Mutating a nanobody against a sulfur relay protein

The target was a TusE/DsrC/DsvC family sulfur relay protein from Mailhella. The site combined helical residues with neighbouring loops and the end of the chain, and offered basic side chains, hydrophobic ones and backbone groups. No design was ever made or assayed, so all structures and outcomes here are computed.

Target sequence: MAEVSYEGKTFEVDEDGFLLRFDDWCPEWLDYVKESEGIAELSDDHKKVIDFLQDYYKKNGIAPMVRIMTKNTGYKLKDIYALFPSGPGKGACKMAGLPKPTGCV

Starting nanobody: EVQLVESGGGLVQPGGSLRLSCAASGRTSSIYYMGWFRQAPGQEREFVALIDWDTGDPDYSDSAKGRFTISRDNAKNTVYLQMNSLKPEDTGVYFCAAIDINSNDPDYWGQGTQVTVSS

This is the structural model for those sequences.
Amino acid sequence: MAEVSYEGKTFEVDEDGFLLRFDDWCPEWLDYVKESEGIAELSDDHKKVIDFLQDYYKKNGIAPMVRIMTKNTGYKLKDIYALFPSGPGKGACKMAGLPKPTGCV
Amino acid sequence: EVQLVESGGGLVQPGGSLRLSCAASGRTSSIYYMGWFRQAPGQEREFVALIDWDTGDPDYSDSAKGRFTISRDNAKNTVYLQMNSLKPEDTGVYFCAAIDINSNDPDYWGQGTQVTVSS
Repeated sequence: MAEVSYEGKTFEVDEDGFLLRFDDWCPEWLDYVKESEGIAELSDDHKKVIDFLQDYYKKNGIAPMVRIMTKNTGYKLKDIYALFPSGPGKGACKMAGLPKPTGCV
Repeated sequence: EVQLVESGGGLVQPGGSLRLSCAASGRTSSIYYMGWFRQAPGQEREFVALIDWDTGDPDYSDSAKGRFTISRDNAKNTVYLQMNSLKPEDTGVYFCAAIDINSNDPDYWGQGTQVTVSS
């Protein structure tokens, strides 16, 4: 377990920098990951992916796998990488405040 | 555990072509996507192309679309990248990558094969 500080807020993160508790997600977390990913501004497309991920996690208690993400958002994998350079996990899921996808599946 | 072995890199002039191959071995039944990322000196690895292992549907980065073709041979557990109309900007180390069904990001990487596009 580690900590990250950003603009006066402290976040507990796992070994890979994912937020430990989804309930700690806030706009400052979003800005932190956005800046660390080199994303200048979040578009409506970014927000759609993030909203889907958070809604899915609230309903199911786990992060969605890539095929679920692409099927339900209508974005192809290429679009996810264009929006989130670090990819579906370290980019999109992390920014959405979800835990690292580590399945028992 | 999956092992990925790339081949086919080299030096080519602008406008030329190369065909990369990546053979997967080990527990390949858990592979979900397979494809290619590249890394130019001083830059992060970037997505080039991925193919859905079950459906064969490809996805390409904007820089690759129209010039590169990803394909697969399921019998050989091999993915190919045909690169045409190569530009100096395509220079870099090309890494084969595989995404496991239990993950959202590549879990397995090859050693990389150098592609150099220079006159």

Numbering runs sequentially along each chain and follows no antibody scheme. In each round, a script mutated the best nanobody so far, called the template, and the variant was compared with it.

1. The first mutation was Asp59 to Arg, in CDR2. The aspartate lay against target Lys76, Leu77 and Lys78, forming a salt bridge with Lys76 and a hydrogen bond to the Leu77 backbone. The variant ranked far worse and was dropped. It had no reliable docking position, probably because a positive charge now faced two lysines.

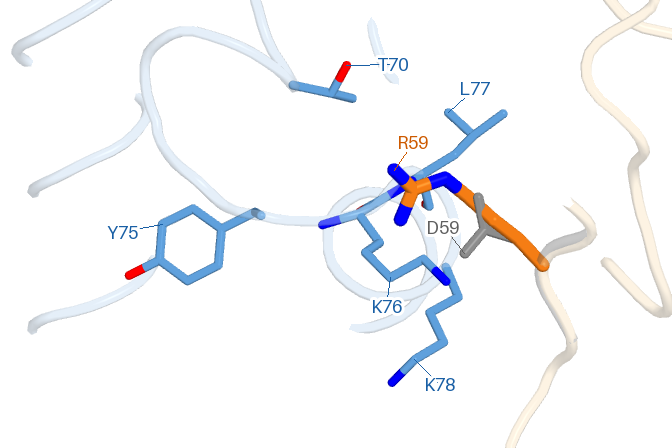
Asp59 to Arg, overlaid on the template's pose near target Lys76, Leu77 and Lys78, with the old side chain gray, the new one orange and target residues blue. Here and below, any dashes link polar atoms that lie close in one sampled model; the text counts only contacts that most of the models share.

2. Next came Asp100 to Glu, at a CDR3 position without lasting target contact. The ranking hardly moved, and the template stayed. Glutamate made no steady contact either. Elsewhere, binder Ser103 gained a backbone hydrogen bond with target Val66, while binder Asp52 lost its salt bridge to target Arg67.

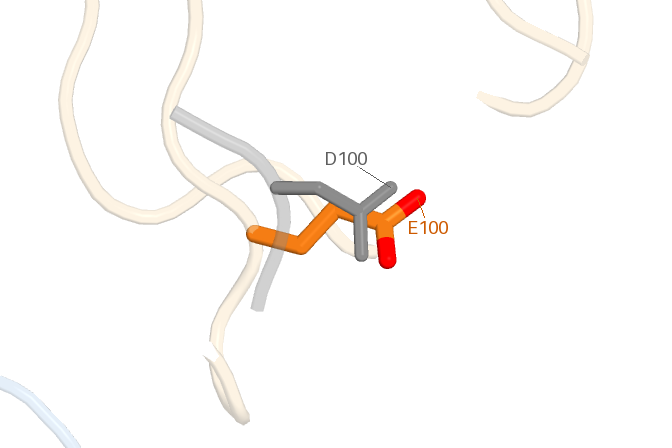
Asp100 to Glu, with no target residue near enough to be drawn.

3. Asn104 to Gly removed a CDR3 side chain. The asparagine hydrogen-bonded to the backbone of target Pro64 and Val66, and rested against Met65, Val66, Pro88 and Pro101. This variant scored below the template and was discarded. Glycine only grazed target Val66 and Pro88, suggesting that this spot needed a side chain to fill it and supply a hydrogen bond.

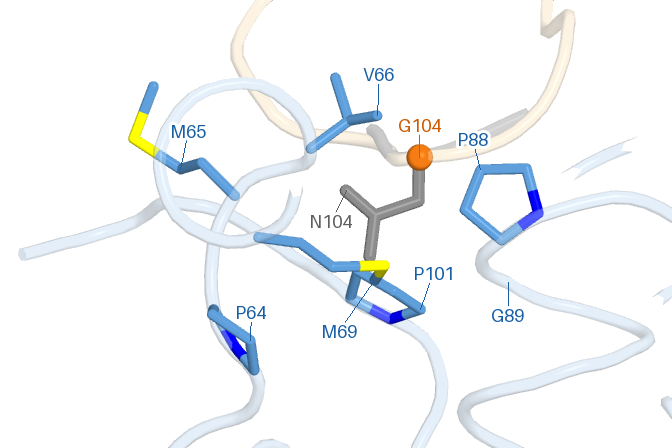
Asn104 to Gly, among target Pro64, Met65, Val66, Pro88 and Pro101.

4. This round combined Tyr33 to Asp in CDR1 with Leu50 to Tyr and Asp59 to Ile in CDR2. Tyr33 touched target Val66 and Leu77, Leu50 also met Leu77, and Asp59 paired with target Lys76. The result was expected to be a much weaker binder and was rejected. No dependable pose emerged. Losing the salt bridge and putting a charge beside hydrophobic residues were both plausible causes.

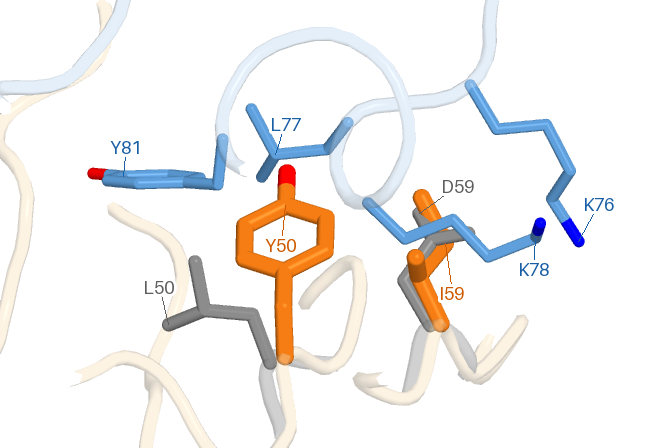
Asp59 to Ile and Leu50 to Tyr, overlaid on the template's pose beside target Lys76, Leu77, Lys78 and Tyr81.

5. Three side chains grew: Tyr33 to Trp, Ile101 to Phe and Ser103 to Arg. Tyr33 leaned on target Val66 and Leu77. In CDR3, Ile101 brushed target Met65, and Ser103 brushed Met65 and Val66. The combination ranked worse and was set aside. Its placement was uncertain, perhaps through crowding or the added charge near target Arg67, but no single mutation could be blamed.

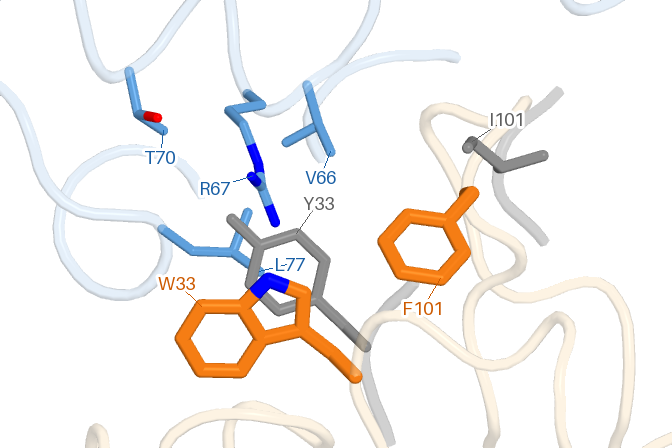
Tyr33 to Trp and Ile101 to Phe, near target Val66, Arg67 and Leu77.

6. Tyr32 to Asn replaced a CDR1 residue that lay against target Arg67 and hydrogen-bonded to its backbone. The variant scored above the template and took its place. Asparagine also touched and hydrogen-bonded to Arg67. Binder Ile99 now met target Val66, and binder Ser103 formed a backbone hydrogen bond with it, although binder Asp59 and Asn104 each lost a contact. The benefit may have come from the loops resettling.

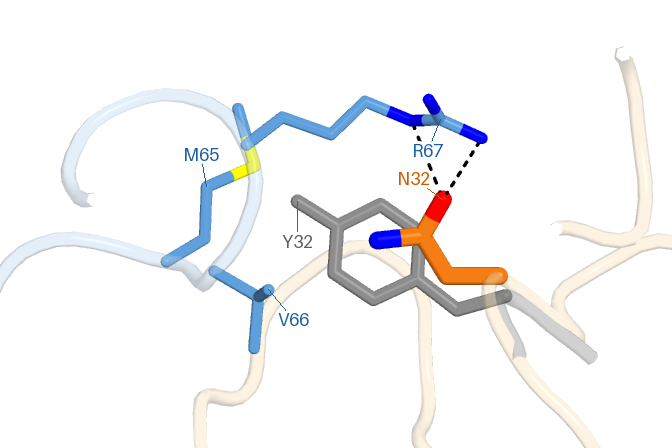
Tyr32 to Asn, beside target Met65, Val66 and Arg67.

7. The next mutation was Asn104 to Thr. In this template, the asparagine hydrogen-bonded to the backbone of target Pro64 and touched Met65, Pro88 and Pro101. The variant was expected to be a stronger binder and became the template. Threonine kept the hydrogen bond and both proline contacts. Binder Asp59 regained its bond to the target Leu77 backbone, while binder Asn32, Leu50 and Ile99 each lost some packing. Threonine's hydroxyl and methyl probably suited a spot with both polar backbone and nonpolar rings.

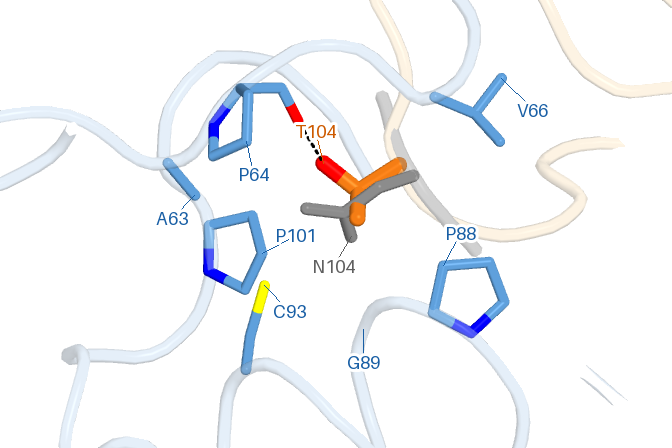
Asn104 to Thr, among target Pro64, Val66, Pro88 and Pro101.

8. Tyr33 to Val, Asp59 to Lys and Thr104 to Phe arrived together. Tyr33 touched target Val66 and Leu77, Asp59 engaged target Lys76 through Lys78, and Thr104 bonded to the target Pro64 backbone. This design ranked far worse and was abandoned. It could not be placed with confidence. The charge reversal echoed round 1, though a shrunken residue 33 or a bulky residue 104 might also have hurt.

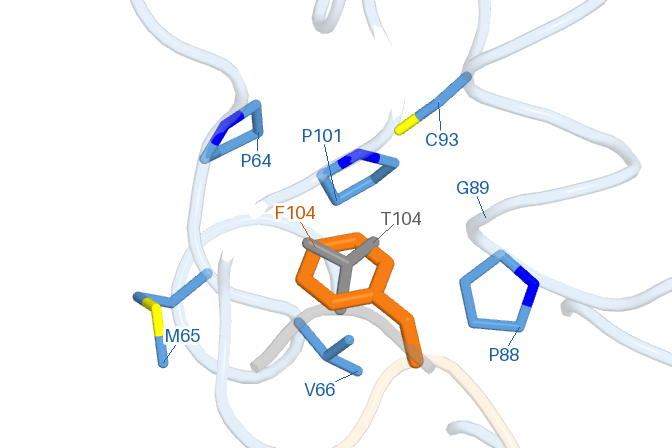
Thr104 to Phe, near target Pro64, Met65, Pro88 and Pro101.

9. This round brought Asn32 to Ser, Tyr33 to Glu and, in CDR2, Asp54 to Asn. Asn32 now only skimmed target Val66 and Arg67, Tyr33 rested on Val66 and Leu77, and Asp54 grazed Arg67. The variant scored far below the template, which was kept. Ser32 brushed Arg67, Glu33 packed only on Leu77, and Asn54 had no steady partner. A carboxylate on that hydrophobic patch was a likely cost, but it was not tested alone.

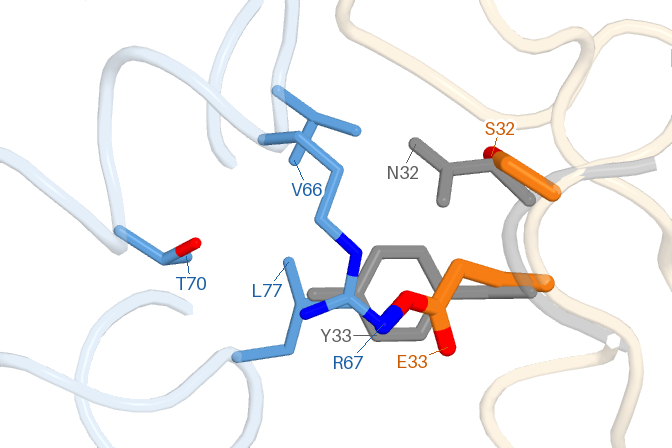
Tyr33 to Glu and Asn32 to Ser, near target Val66, Arg67 and Leu77.

10. Asn32 to Tyr was combined with Ser103 to Gly and Asp107 to Gly in CDR3. Asn32 lightly touched target Val66 and Arg67, Ser103 shared a backbone hydrogen bond with Val66, and Asp107 had no stable contact. The trio ranked better, and all three were carried forward. Tyr32 packed against Val66 and Arg67, binder Gly103 kept the backbone bond, and Gly107 grazed target Gly103 and Val105. The backbone of binder Ile101 gained a hydrogen bond to Arg67, while binder Asp52 lost its salt bridge there and Asp59 its bond to target Leu77. The glycines may have let CDR3 settle closer, but given round 6, tyrosine could not be credited alone.

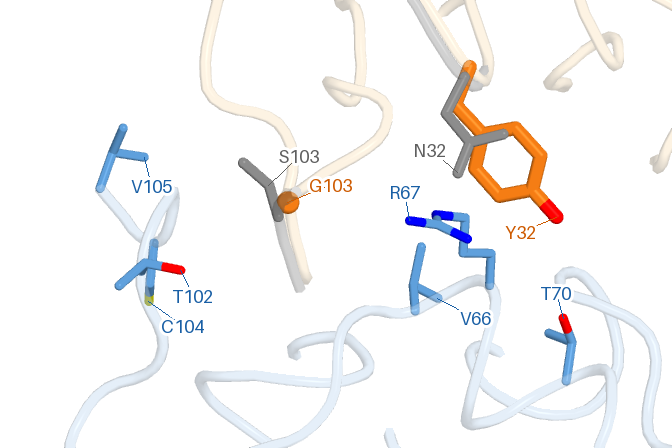
Ser103 to Gly and Asn32 to Tyr, with target Val66, Arg67, Cys104 and Val105.

11. Asn102 to Asp charged a CDR3 residue that rested on target Met65. The variant scored level with the template and was not adopted. Aspartate made only glancing contact with target Met65, Arg67 and Thr102, forming no salt bridge with the arginine.

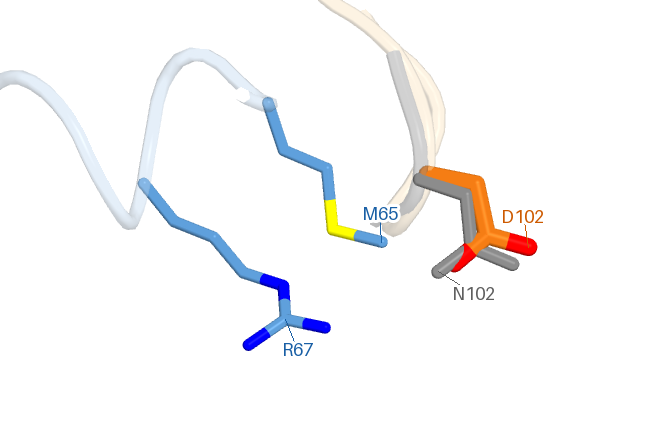
Asn102 to Asp, beside target Met65 and Arg67.

12. Gly107 to Ser added a side chain where the binder skimmed target Gly103 and Val105. The predicted binding was about the same, so glycine stayed. Serine had no persistent contact, implying that those light touches contributed little.

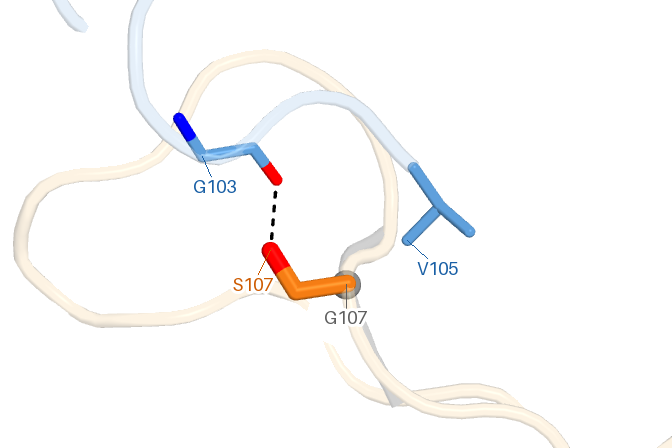
Gly107 to Ser, near target Gly103 and Val105.

13. Met34 to Val altered a CDR1 residue with no steady hold on the target. The two designs ranked alike, and methionine remained. Valine was equally uninvolved, which probably explained the tie.

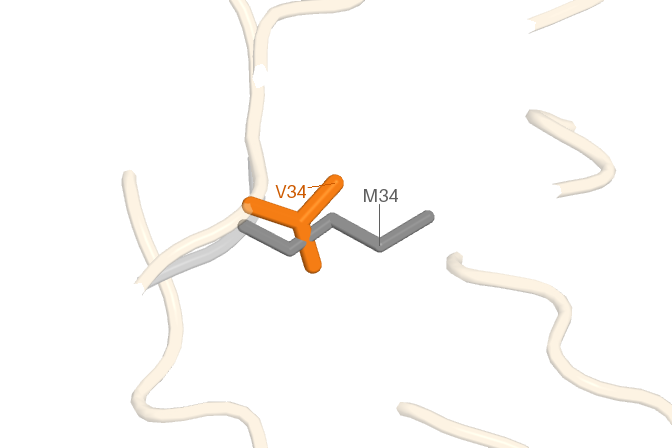
Met34 to Val, with no target residue within drawing distance.

14. Ile99 to Leu reshaped a CDR3 side chain that brushed target Val66, Leu77 and Tyr81. The variant scored neither clearly above nor below the template, which stood. Leucine packed against Val66, while binder Asp105 lost contact with target Cys104. Either hydrophobic shape seemed acceptable.

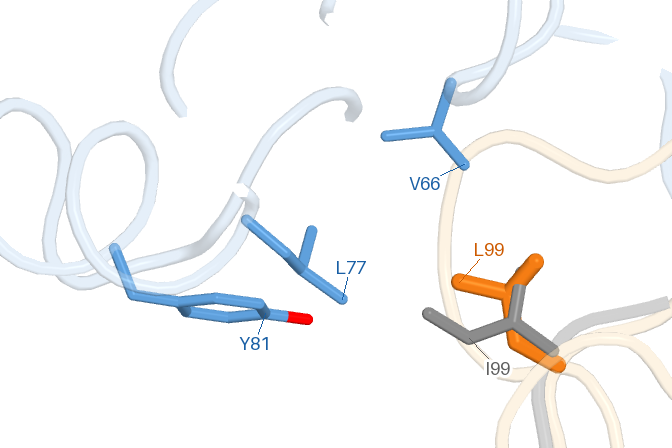
Ile99 to Leu, facing target Val66, Leu77 and Tyr81.

15. Gly103 to Ala added a methyl to the binder residue whose backbone bonded with that of target Val66. The ranking was essentially unchanged, and glycine was retained. Alanine preserved the bond and also touched the target's Gly103. Serine had made the same bond, so several small residues apparently served.

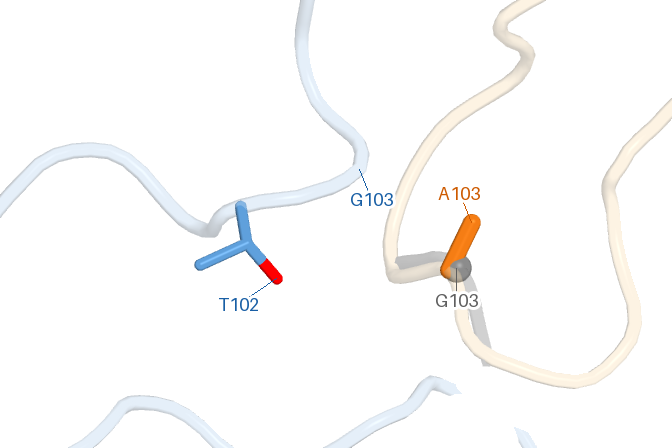
Binder Gly103 to Ala, beside target Thr102 and Gly103.

16. This round joined Tyr33 to Met, Ile99 to Phe and Ile101 to Met. Tyr33 touched target Leu77, Ile99 grazed Val66, Leu77 and Tyr81, and the Ile101 backbone bonded to Arg67. The set ranked on a par with the template and was not kept. Met33 still met Leu77, Phe99 packed against all three neighbours, and Met101 kept the bond while also leaning on Arg67. Binder Asp59 gained bonds to the backbone of target Leu77 and Lys78. The richer contacts did not explain the flat result.

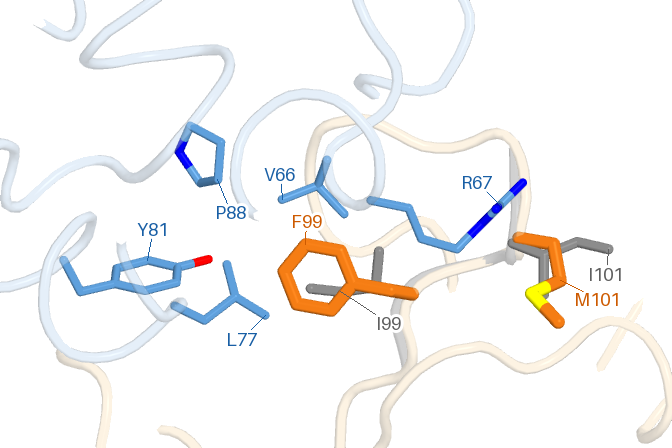
Ile99 to Phe and Ile101 to Met, with target Val66, Arg67, Leu77 and Tyr81.

17. Pro106 to Ser changed a CDR3 residue that only just reached target Tyr81. The variant was expected to be a far weaker binder, so proline stayed. No trustworthy pose was found. So slight a contact could hardly account for this, and proline's rigidity may have held the loop in shape.

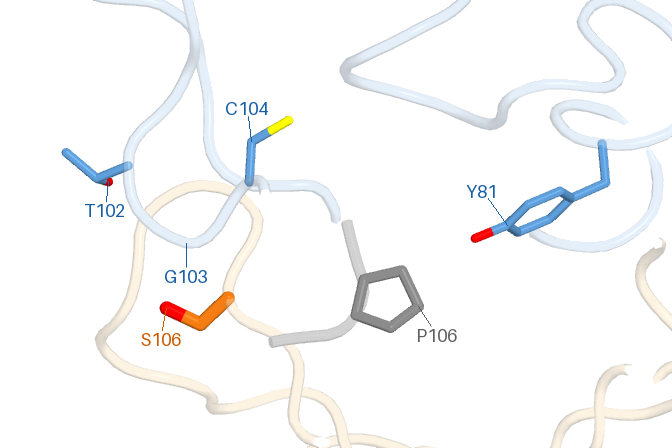
Pro106 to Ser, overlaid on the template's pose near target Tyr81, Gly103 and Cys104.

18. Asp105 to Leu replaced a CDR3 residue that hydrogen-bonded to the backbone of target Gly89 and Lys90 and touched Gly89 and Cys104. It scored far below the template and was rejected. The variant had no well-defined position on the target. Leucine's side chain could not accept hydrogen bonds, which probably left those backbone groups without a partner.

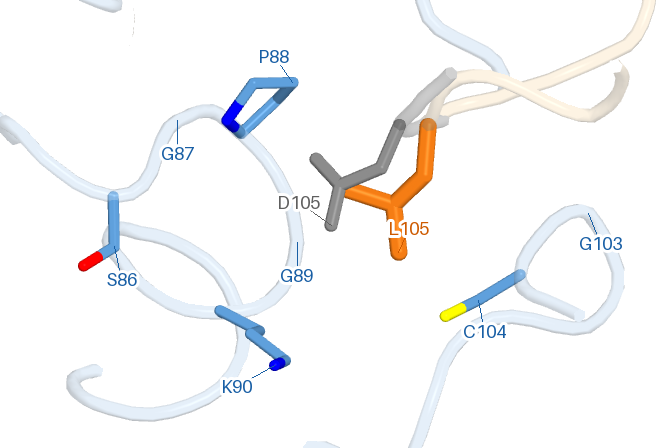
Asp105 to Leu, among target Pro88, Gly89, Lys90 and Cys104.

The best design overall came from round 10. It ranked far better than the start, and its interface was predicted with confidence. With Tyr32 restored, it differed only by Ser103 to Gly, Asn104 to Thr and Asp107 to Gly.

Final nanobody: EVQLVESGGGLVQPGGSLRLSCAASGRTSSIYYMGWFRQAPGQEREFVALIDWDTGDPDYSDSAKGRFTISRDNAKNTVYLQMNSLKPEDTGVYFCAAIDINGTDPGYWGQGTQVTVSS

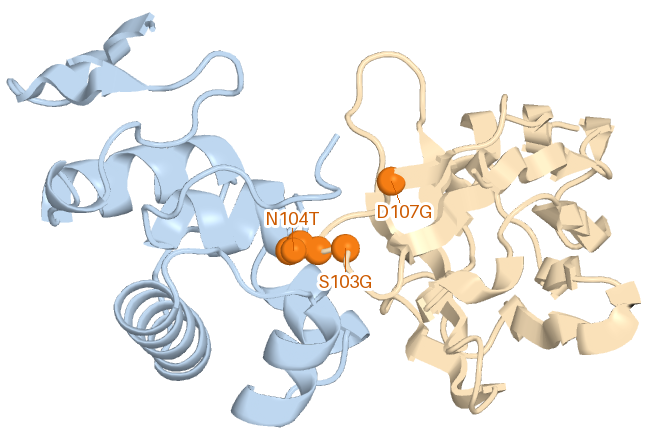
The final complex, with the target pale blue, the binder pale orange and side chains that differ from the start as orange spheres.

So what did this target want? The predictions favored aspartate at binder position 59, facing target Lys76 and Lys78, and another at 105, bonding to the backbone of target Gly89 and Lys90. At binder 104 they favored threonine, small and polar, between the target's prolines. A small residue at binder 103 paired its backbone with target Val66, and proline at 106 probably supported the loop.

Hydrophobic packing completed the interface. Binder Tyr32 covered target Val66 and Arg67, binder Tyr33 and Leu50 met target Leu77, and framework Phe37 and Phe47 met target Tyr81, although those two phenylalanines were never varied. Extra hydrophobic contact at binder 99 brought no clear gain.

The predictions argued against a positive charge at binder 59, glycine at 104, leucine at 105 and serine at 106. An acidic residue at binder 33 also looked unfavorable, though it was only ever tried alongside other mutations.